User: The target is protein ApaG: MATQITDGVKVSVETVYQPEYSNPENEHFMFAYRITIENLGDYSVQLLRRHWHIFDSNGTHREVEGEGVVGQQPIIEPGEQHEYVSGCNLKSDMGTMGGTYQMLREFDGSLFEVNIPKFDLIAPHRLN
The starting binder is a nanobody: QVQLQESGGGLVQPGGSLRLSCAASGFTINDASMSWVRQAPGEGREWVSVIWAGSGFTYYVDSVKGRFTIARDNVKNTLYLLMDSLKSDDTAVYYCAKAKDVNDPWDPEYWGQGTQVTVSS

Predicted complex (target, then binder):
């Protein structure tokens, strides 16, 4: 599990390799990741956009960005959290993900970026 | 050209079942991350379910877990949403969607025209 705090917003990531949804012979390595976003600050924040960097150990790098997470732009009240699960398919058995969320402070409408901690995507046999 | 055509919607009583279909053309459905997205009148879009390209890994929004099943038939090039134990809150237009990037199913590049599901006693 990787964790990082930016401006009172704590982002935690857990990853799990999905062997039943992977086929190494066809270059399909599926990973699930669960993200928890906790507002440790004093004011409501709203997640507006996501920006991901995805590195596959075959040398490819991809960026994806868009509005929200899992089709939502959650408002996270002080002391509350938002949790979601998504997935990433790599063509190799190892890679990384990381990025940022764009957040809105509700009380004054200002925007700020929250870091998503860089985390590894590693199939278990690779850890040997 | 890529086309997505939904069918199978209709009027059903609470507790009933429906199967939605989305016939895909212009691409191989297994090569794409596909979604069912619903929108009720006056509401935003809600991702109901996703199936990731190749792998068959799935996502369901909490309100439908255990009741809905996303599936694809690679021979017929068709996506399904099997809906059981339907509730009035499931009333919406249901859209089939194809993602631009297989690792970002939350950003569709192609949408079907939708099929209406109405759950009412």
């Amino acid at each position: 599990m990787a964790t990082q705090i930016t401006d009172g917003v704590k982002v935690s990531v857990e990853t799990v390799y999905q062997p039943e949804y992977s086929n190494p012979e066809n270059e399909h390595f599926m990973f699930a990741y669960r993200i928890t976003i906790e507002n440790l600050g004093d004011y409501s924040v709203q997640l507006l956009r996501r920006h991901w960097h995805i590195f596959d150990s075959n040398g490819t790098h991809r960026e994806v960005e868009g509005e929200g997470v899992v089709g939502q732009q959650p408002i996270i009240e002080p002391g509350e959290q938002h949790e979601y699960v998504s997935g990433c398919n790599l063509k190799s058995d190892m890679g990384t993900m990381g990025g940022t969320y764009q957040m809105l402070r509700e009380f004054d409408g200002s925007l700020f970026e929250v870091n998503i901690p860089k985390f590894d995507l590693i199939a278990p046999h690779r850890l040997n | 050209q890529v086309q997505l055509q939904e069918s199978g919607g209709g009027l059903v009583q609470p507790g009933g079942s429906l199967r939605l279909s989305c016939a895909a053309s212009g691409f191989t459905i297994n090569d794409a991350s596909m979604s069912w997205v619903r929108q009720a009148p006056g509401e935003g879009r809600e991702w109901v379910s996703v199936i990731w390209a190749g792998s068959g890994f799935t996502y369901y929004v909490d309100s439908v877990k255990g009741r809905f099943t996303i599936a694809r038939d690679n021979v017929k090039n068709t996506l399904y949403l099997l809906m059981d134990s339907l509730k009035s809150d499931d009333t919406a237009v249901y859209y089939c969607a194809k993602a631009k990037d297989v690792n970002d199913p939350w950003d569709p590049e192609y949408w079907g025209q939708g099929t209406q599901v109405t759950v009412s006693s």
Where does it sit?

Reply: It lies across several of ApaG's strands and the adjoining loops. Every structure and binding outcome here comes from computational prediction, not measurement. Numbering is sequential along each chain and follows no antibody scheme.

In the binder's CDR2, Trp52 rests on target Met30, Ser86 and Gly87 and hydrogen-bonds to the Gly87 backbone, while binder Ser55 and Phe57 meet target Tyr21 and Met30. Binder Trp47, Tyr59 and Trp106 cover the target loop at Val70 and Gly71. In CDR3, Asp101 and Asp104 pair with target Arg62 and Arg50, respectively.

User: What does methionine in place of binder Ser55 do?

Reply: Computed binding goes up, and this variant becomes the reference, the design that further mutations build on and are compared with. Serine touches target Tyr21 and Met30, whereas methionine lies along Tyr21, Ser22 and Asn23. Its longer, flexible side chain probably covers that loop better.

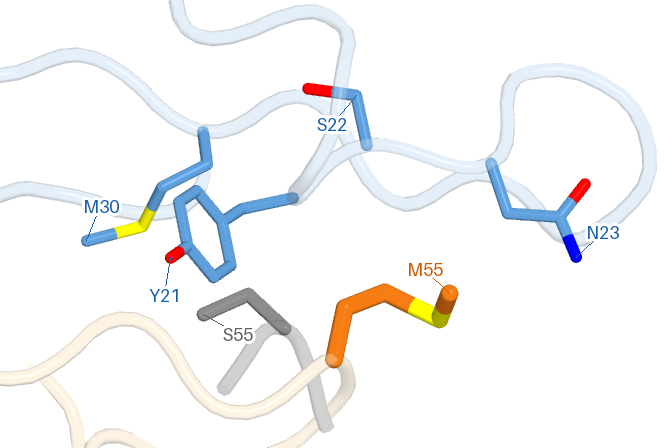
Methionine (orange) in place of Ser55 (gray), with target Tyr21, Ser22, Asn23 and Met30 in blue. Each close-up shows one of several predicted models, with close polar atoms joined by dashes; the text follows the consensus of the predictions, so the two can differ.

User: What about glycine in place of Asp101 and glutamate in place of Asp104, in CDR3?

Reply: The calculation strongly disfavors the pair. Glycine gives up the salt bridge to target Arg62 and the contact with Val64. Glutamate stays against Val64 but switches from Arg50 to Arg62, while binder Asp107 picks up Arg50. Both arginines still have partners, so the placement of the acids seems to matter, though neither mutation can be blamed alone.

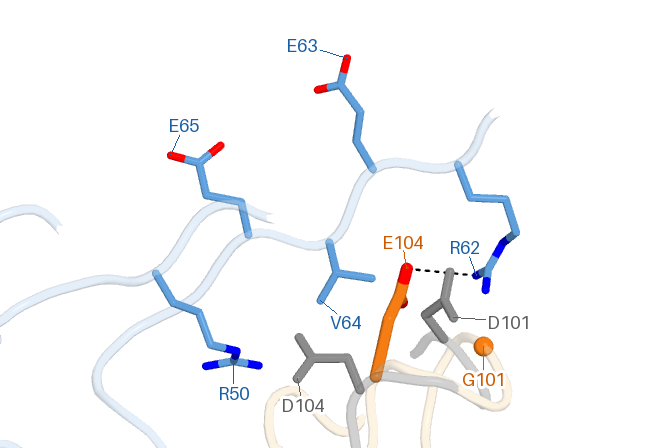
Glycine in place of Asp101 and glutamate in place of Asp104, near target Arg50, Arg62 and Val64.

User: And isoleucine in place of Phe57, in CDR2?

Reply: This is expected to be a much weaker binder. Phenylalanine spans target Gln18, Tyr21, Met30 and Ala32, but the isoleucine variant cannot be placed reliably. A shorter, branched side chain may be a poor substitute for the flat ring.

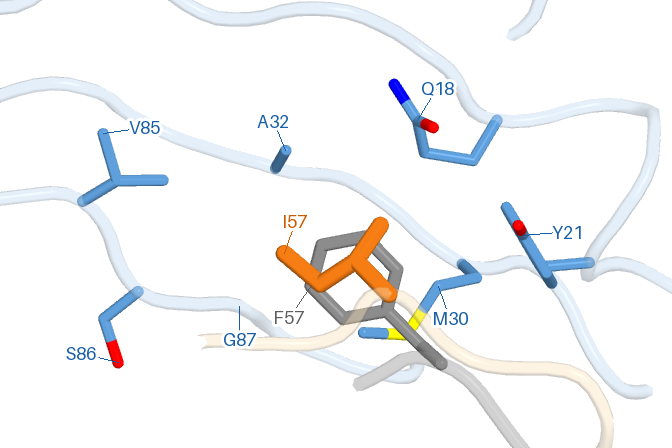
Isoleucine in place of Phe57, with target Gln18, Tyr21, Met30 and Ala32.

User: How does the binder fare with asparagine in place of Trp52 and threonine in place of Trp106?

Reply: Computed binding drops sharply. In the reference, binder Trp52 covers target Met30, Ser86 and Gly87, and Trp106 touches target Val70 and hydrogen-bonds to Ser86. The variant has no dependable pose. Small polar groups probably cannot replace so much ring surface, but each mutation's share is unknown.

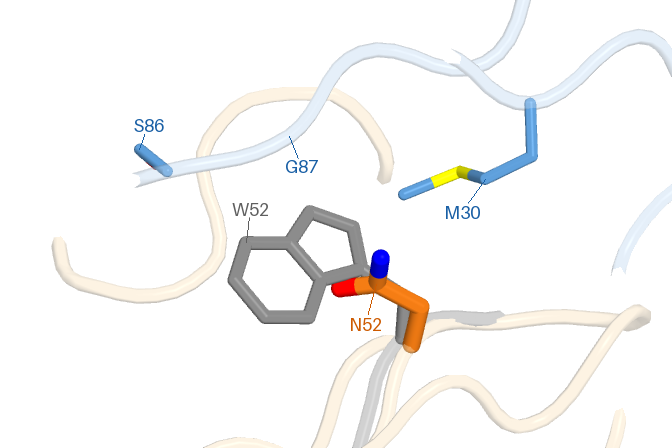
Asparagine in place of binder Trp52, overlaid on the earlier design's pose beside target Met30, Ser86 and Gly87.

User: What happens with serine in place of Asn103, in CDR3?

Reply: It is predicted to be neutral, so the reference stands. Asparagine touches target Cys88 and Asn89 and hydrogen-bonds to the Asn89 backbone. Serine keeps that bond and the Cys88 contact, and trades packing against Asn89 for a hydrogen bond to Arg62, apparently an even exchange.

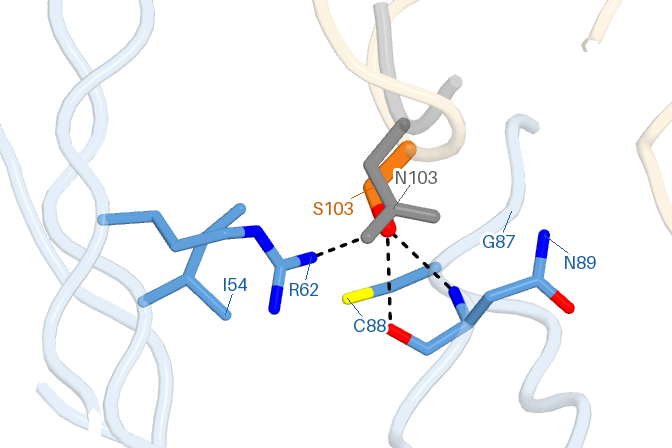
Serine in place of Asn103, with target Arg62, Cys88 and Asn89.

User: And leucine in place of Asn103?

Reply: Leucine is predicted to be strongly deleterious. Asparagine sits against target Cys88 and Asn89, but leucine yields no trustworthy arrangement to compare. It cannot make a side-chain hydrogen bond and may be too bulky here.

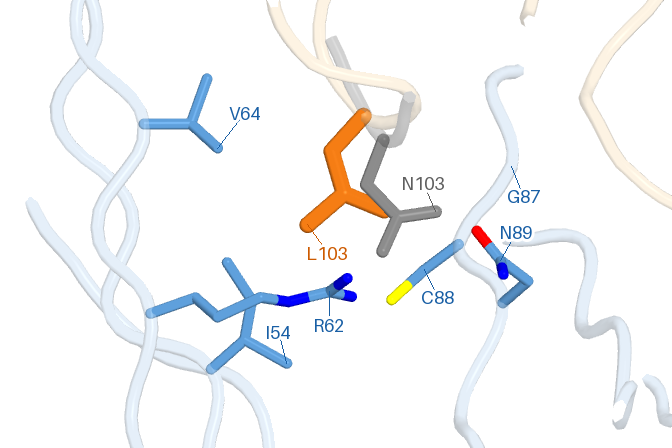
Leucine in place of Asn103, with target Ile54, Arg62, Cys88 and Asn89.

User: What about aspartate in place of Asn103?

Reply: Computed binding goes down. Aspartate forms a salt bridge with target Arg62 but leaves Cys88 and Asn89. Binder Trp52 also loses its bond to target Gly87, and binder Asp101 its contact with target Val64. The added charge may draw the loop out of position.

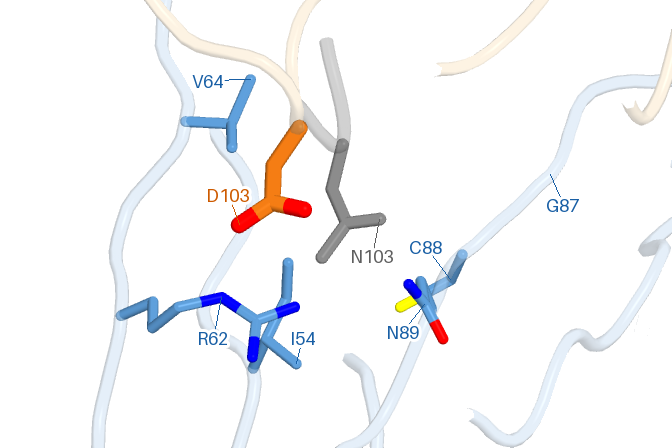
Aspartate in place of Asn103, with target Arg62, Val64, Gly87 and Asn89.

User: Suppose CDR3 has threonine in place of Val102 and valine in place of Asn103?

Reply: That variant is favored by the calculation and becomes the reference. Position 102 only grazes target Arg62, before and after. Val103 rests against target Arg62 and Asn89, without asparagine's hydrogen bond or Cys88 contact. Meanwhile, binder Asp104 gains a hydrogen bond to the target's own Trp52, and binder Asp107 a salt bridge to target Arg50. Compact valine may help seat the loop, although threonine could contribute too.

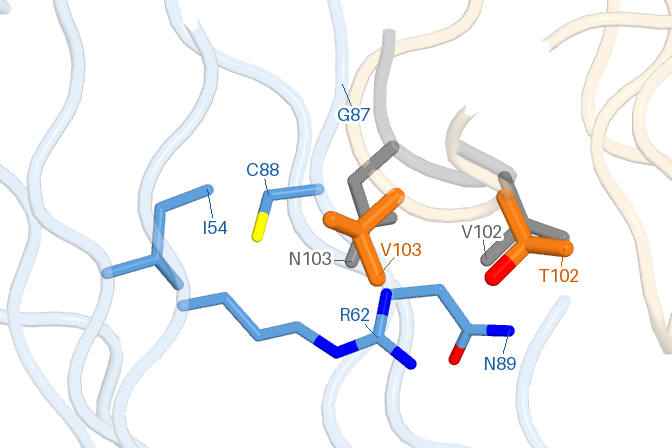
Threonine in place of Val102 and valine in place of Asn103, near target Arg62, Cys88 and Asn89.

User: What follows from glycine in place of both binder Met55 and Val103?

Reply: A far weaker binder is expected. Methionine's contacts with target Tyr21, Ser22, Asn23 and His28 shrink to a faint brush with Glu20 and Tyr21. Position 103 leaves target Arg62 and Asn89 and finds no stable partner, and binder Asp104 loses its bond to target Trp52. Lost packing and looser loops are both plausible causes.

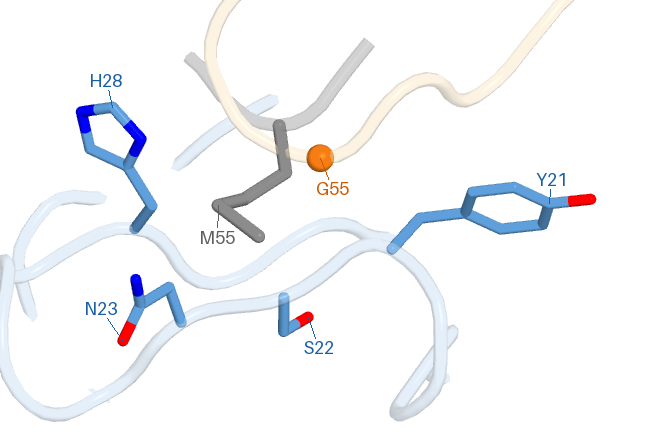
Glycine in place of Met55, with target Tyr21, Ser22, Asn23 and His28.

User: And tyrosine in place of binder Trp52, with lysine in place of Val103?

Reply: Computed binding falls steeply. Tryptophan's contacts around target Gly87 and valine's with Arg62 and Asn89 give way to an uncertain pose. Tyrosine may not reproduce the indole's fit, and lysine puts positive charge near Arg62; either could be responsible.

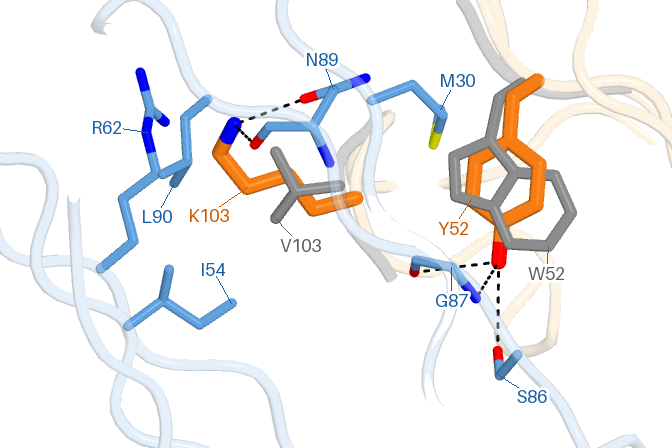
Tyrosine in place of binder Trp52 and lysine in place of Val103, near target Met30, Arg62, Gly87 and Asn89.

User: How about asparagine in place of Gly54 and serine in place of Met55, in CDR2?

Reply: Together they are predicted to be beneficial, and both enter the reference. Asn54 settles against target His28, which glycine hardly reaches. Serine gives up methionine's packing along the loop but hydrogen-bonds to the backbone of target Tyr21. Since methionine is favored over serine beside Gly54, the gain probably comes from Asn54 or from the pairing.

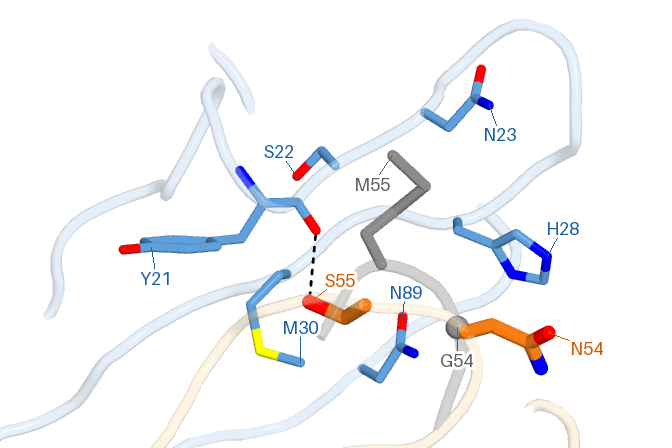
Asparagine in place of Gly54 and serine in place of Met55, near target Tyr21 and His28.

User: What do phenylalanine in place of Trp106 and leucine in place of Asp107 do in CDR3?

Reply: They are disfavored by the calculation. Phenylalanine still touches target Val70 but cannot hydrogen-bond to Ser86. Leucine exchanges the salt bridge to target Arg50 for contact with Val64 and Glu65. Binder Tyr59 gains a bond to the target's Val70 backbone, while binder Asp104 loses its bond to target Trp52. The new contacts apparently do not repay the lost polar ones.

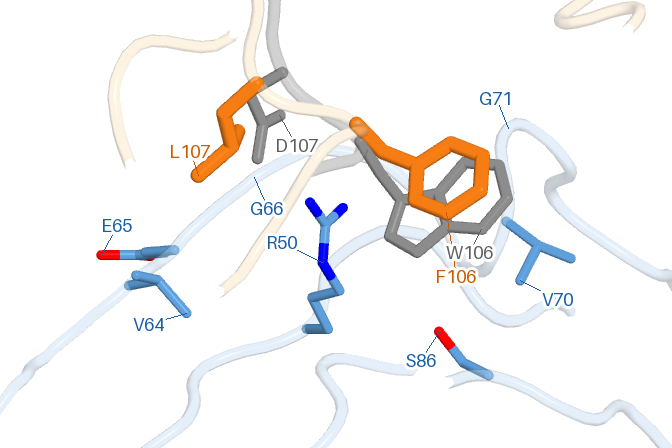
Phenylalanine in place of Trp106 and leucine in place of Asp107, near target Arg50, Val64, Val70 and Ser86.

User: And methionine in place of binder Phe57?

Reply: Computed binding goes down by a wide margin. Methionine keeps target Tyr21 and Met30 but misses Gln18, Ala32 and Gly87. Binder Ser55 now leans on Tyr21 and Met30, and hydrogen bonds to the target from binder Ala53, Ser55 and Asp104 disappear. Taken with the isoleucine result, this suggests that the ring's shape matters beyond its hydrophobicity.

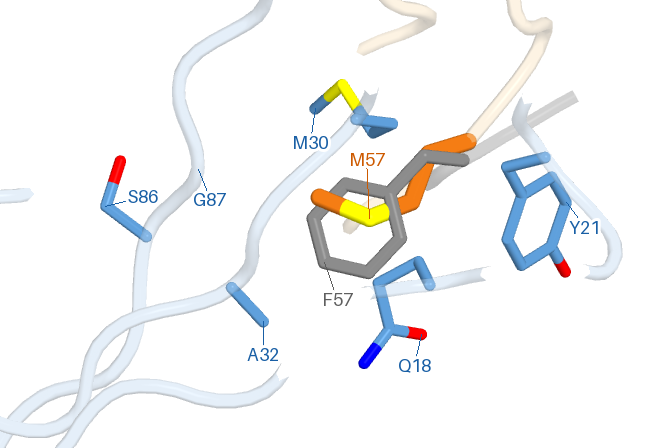
Methionine in place of Phe57, with target Gln18, Tyr21, Met30, Ala32 and Gly87.

User: What about leucine in place of binder Ser55?

Reply: The calculation heavily disfavors it. Serine's bond to the target's Tyr21 backbone is replaced by packing against His28, Met30 and Asn89. Binder Trp52 loses contact with target Ser86, and the Ala53 backbone its bond to target Asn89. Branched leucine may crowd its neighbors, now including Asn54, in a way that flexible methionine beside Gly54 does not.

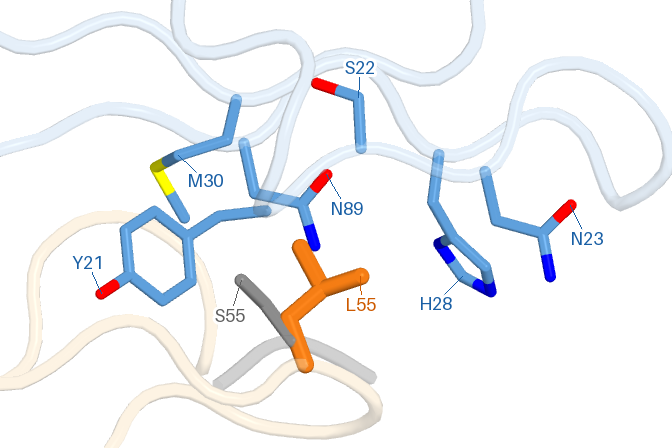
Leucine in place of Ser55, with target Tyr21, His28, Met30 and Asn89.

User: What if the binder has methionine in place of Tyr59 and tyrosine in place of Thr102?

Reply: That combination is predicted to be highly deleterious. Position 59 moves from target Val70 to Val85. Tyr102 reaches target Arg62, Asn89 and Lys91, well beyond threonine's light touch, and its backbone bonds to Asn89. Framework Trp47 gains a bond to the target's Val70 backbone. However, binder Phe57 loses target Gln18 and Ala32, and Ser55 swaps its hydrogen bond for packing. Disturbing CDR2 may outweigh the additions.

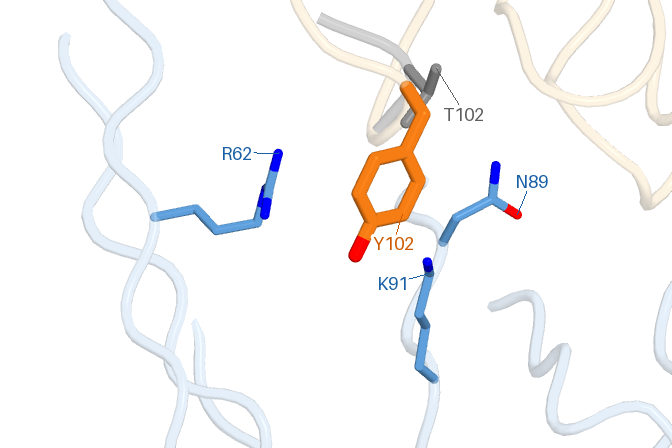
Tyrosine in place of Thr102, with target Arg62, Asn89 and Lys91.

User: And phenylalanine in place of binder Asp101?

Reply: Computed binding is essentially unchanged, and the reference keeps aspartate. Phenylalanine loses the salt bridge to target Arg62 but retains contact with Val64. Either that bridge contributes little or the ring's packing compensates.

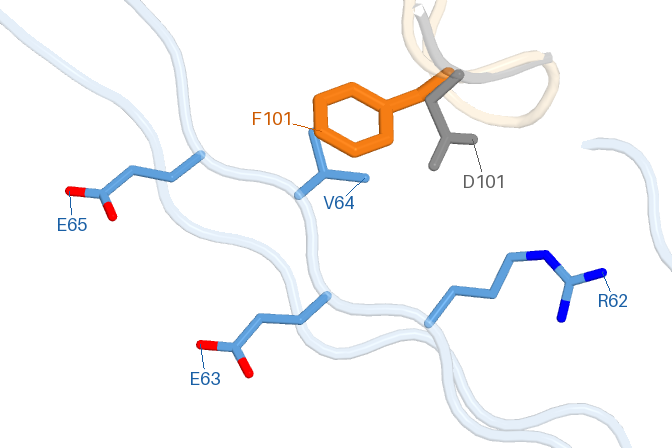
Phenylalanine in place of Asp101, with target Arg62 and Val64.

User: What does asparagine in place of binder Asp104 do?

Reply: It is expected to make a much weaker binder. Contact with target Val64 remains, but the Arg50 salt bridge becomes a hydrogen bond and the bond to target Trp52 vanishes. Binder Asp101 also slips off Val64. Because the two side chains are so similar in shape, the charge is probably what matters.

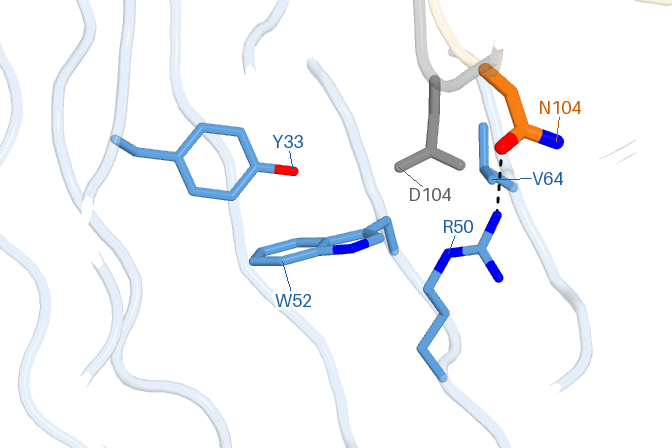
Asparagine in place of Asp104, with target Arg50, Trp52 and Val64.

User: Which design comes out best overall?

Reply: The predictions favor this one: QVQLQESGGGLVQPGGSLRLSCAASGFTINDASMSWVRQAPGEGREWVSVIWANSGFTYYVDSVKGRFTIARDNVKNTLYLLMDSLKSDDTAVYYCAKAKDTVDPWDPEYWGQGTQVTVSS
It carries asparagine in place of Gly54, threonine in place of Val102 and valine in place of Asn103, with position 55 back at serine. Its computed binding is far above the start's, and its interface is modelled with confidence.

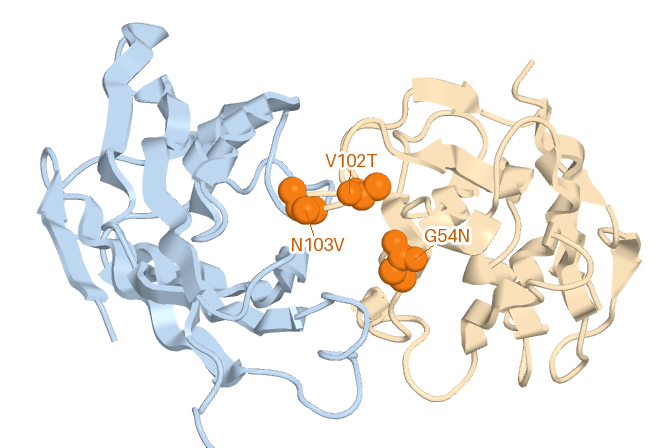
The final complex, with the target pale blue, the binder pale orange and side chains that differ from the start as orange spheres.

User: So what does ApaG want from a binder?

Reply: The predictions favor aromatic packing around target Met30 and Gly87, together with a well-placed acid at target Arg50. Single mutations make the clearest case for binder Phe57 and Asp104. Binder Trp52, Tyr59, Trp106 and Asp107 also appear worth keeping, though that evidence comes from paired mutations. Binder position 101 is more tolerant, accepting aspartate or phenylalanine.

Near target Tyr21 and His28, the calculation prefers binder Asn54 with Ser55, or failing that, Gly54 with Met55. At binder position 103 it favors a compact side chain: valine alongside Thr102 does best, and asparagine and serine are about equal.

The predictions argue against leucine at binder position 55 beside Asn54, leucine or aspartate at 103, losing the ring at 57 and neutralizing 104. Variants that cut contacting side chains back to glycine are also disfavored, as are those that gain new contacts while unseating binder Trp52 or Phe57.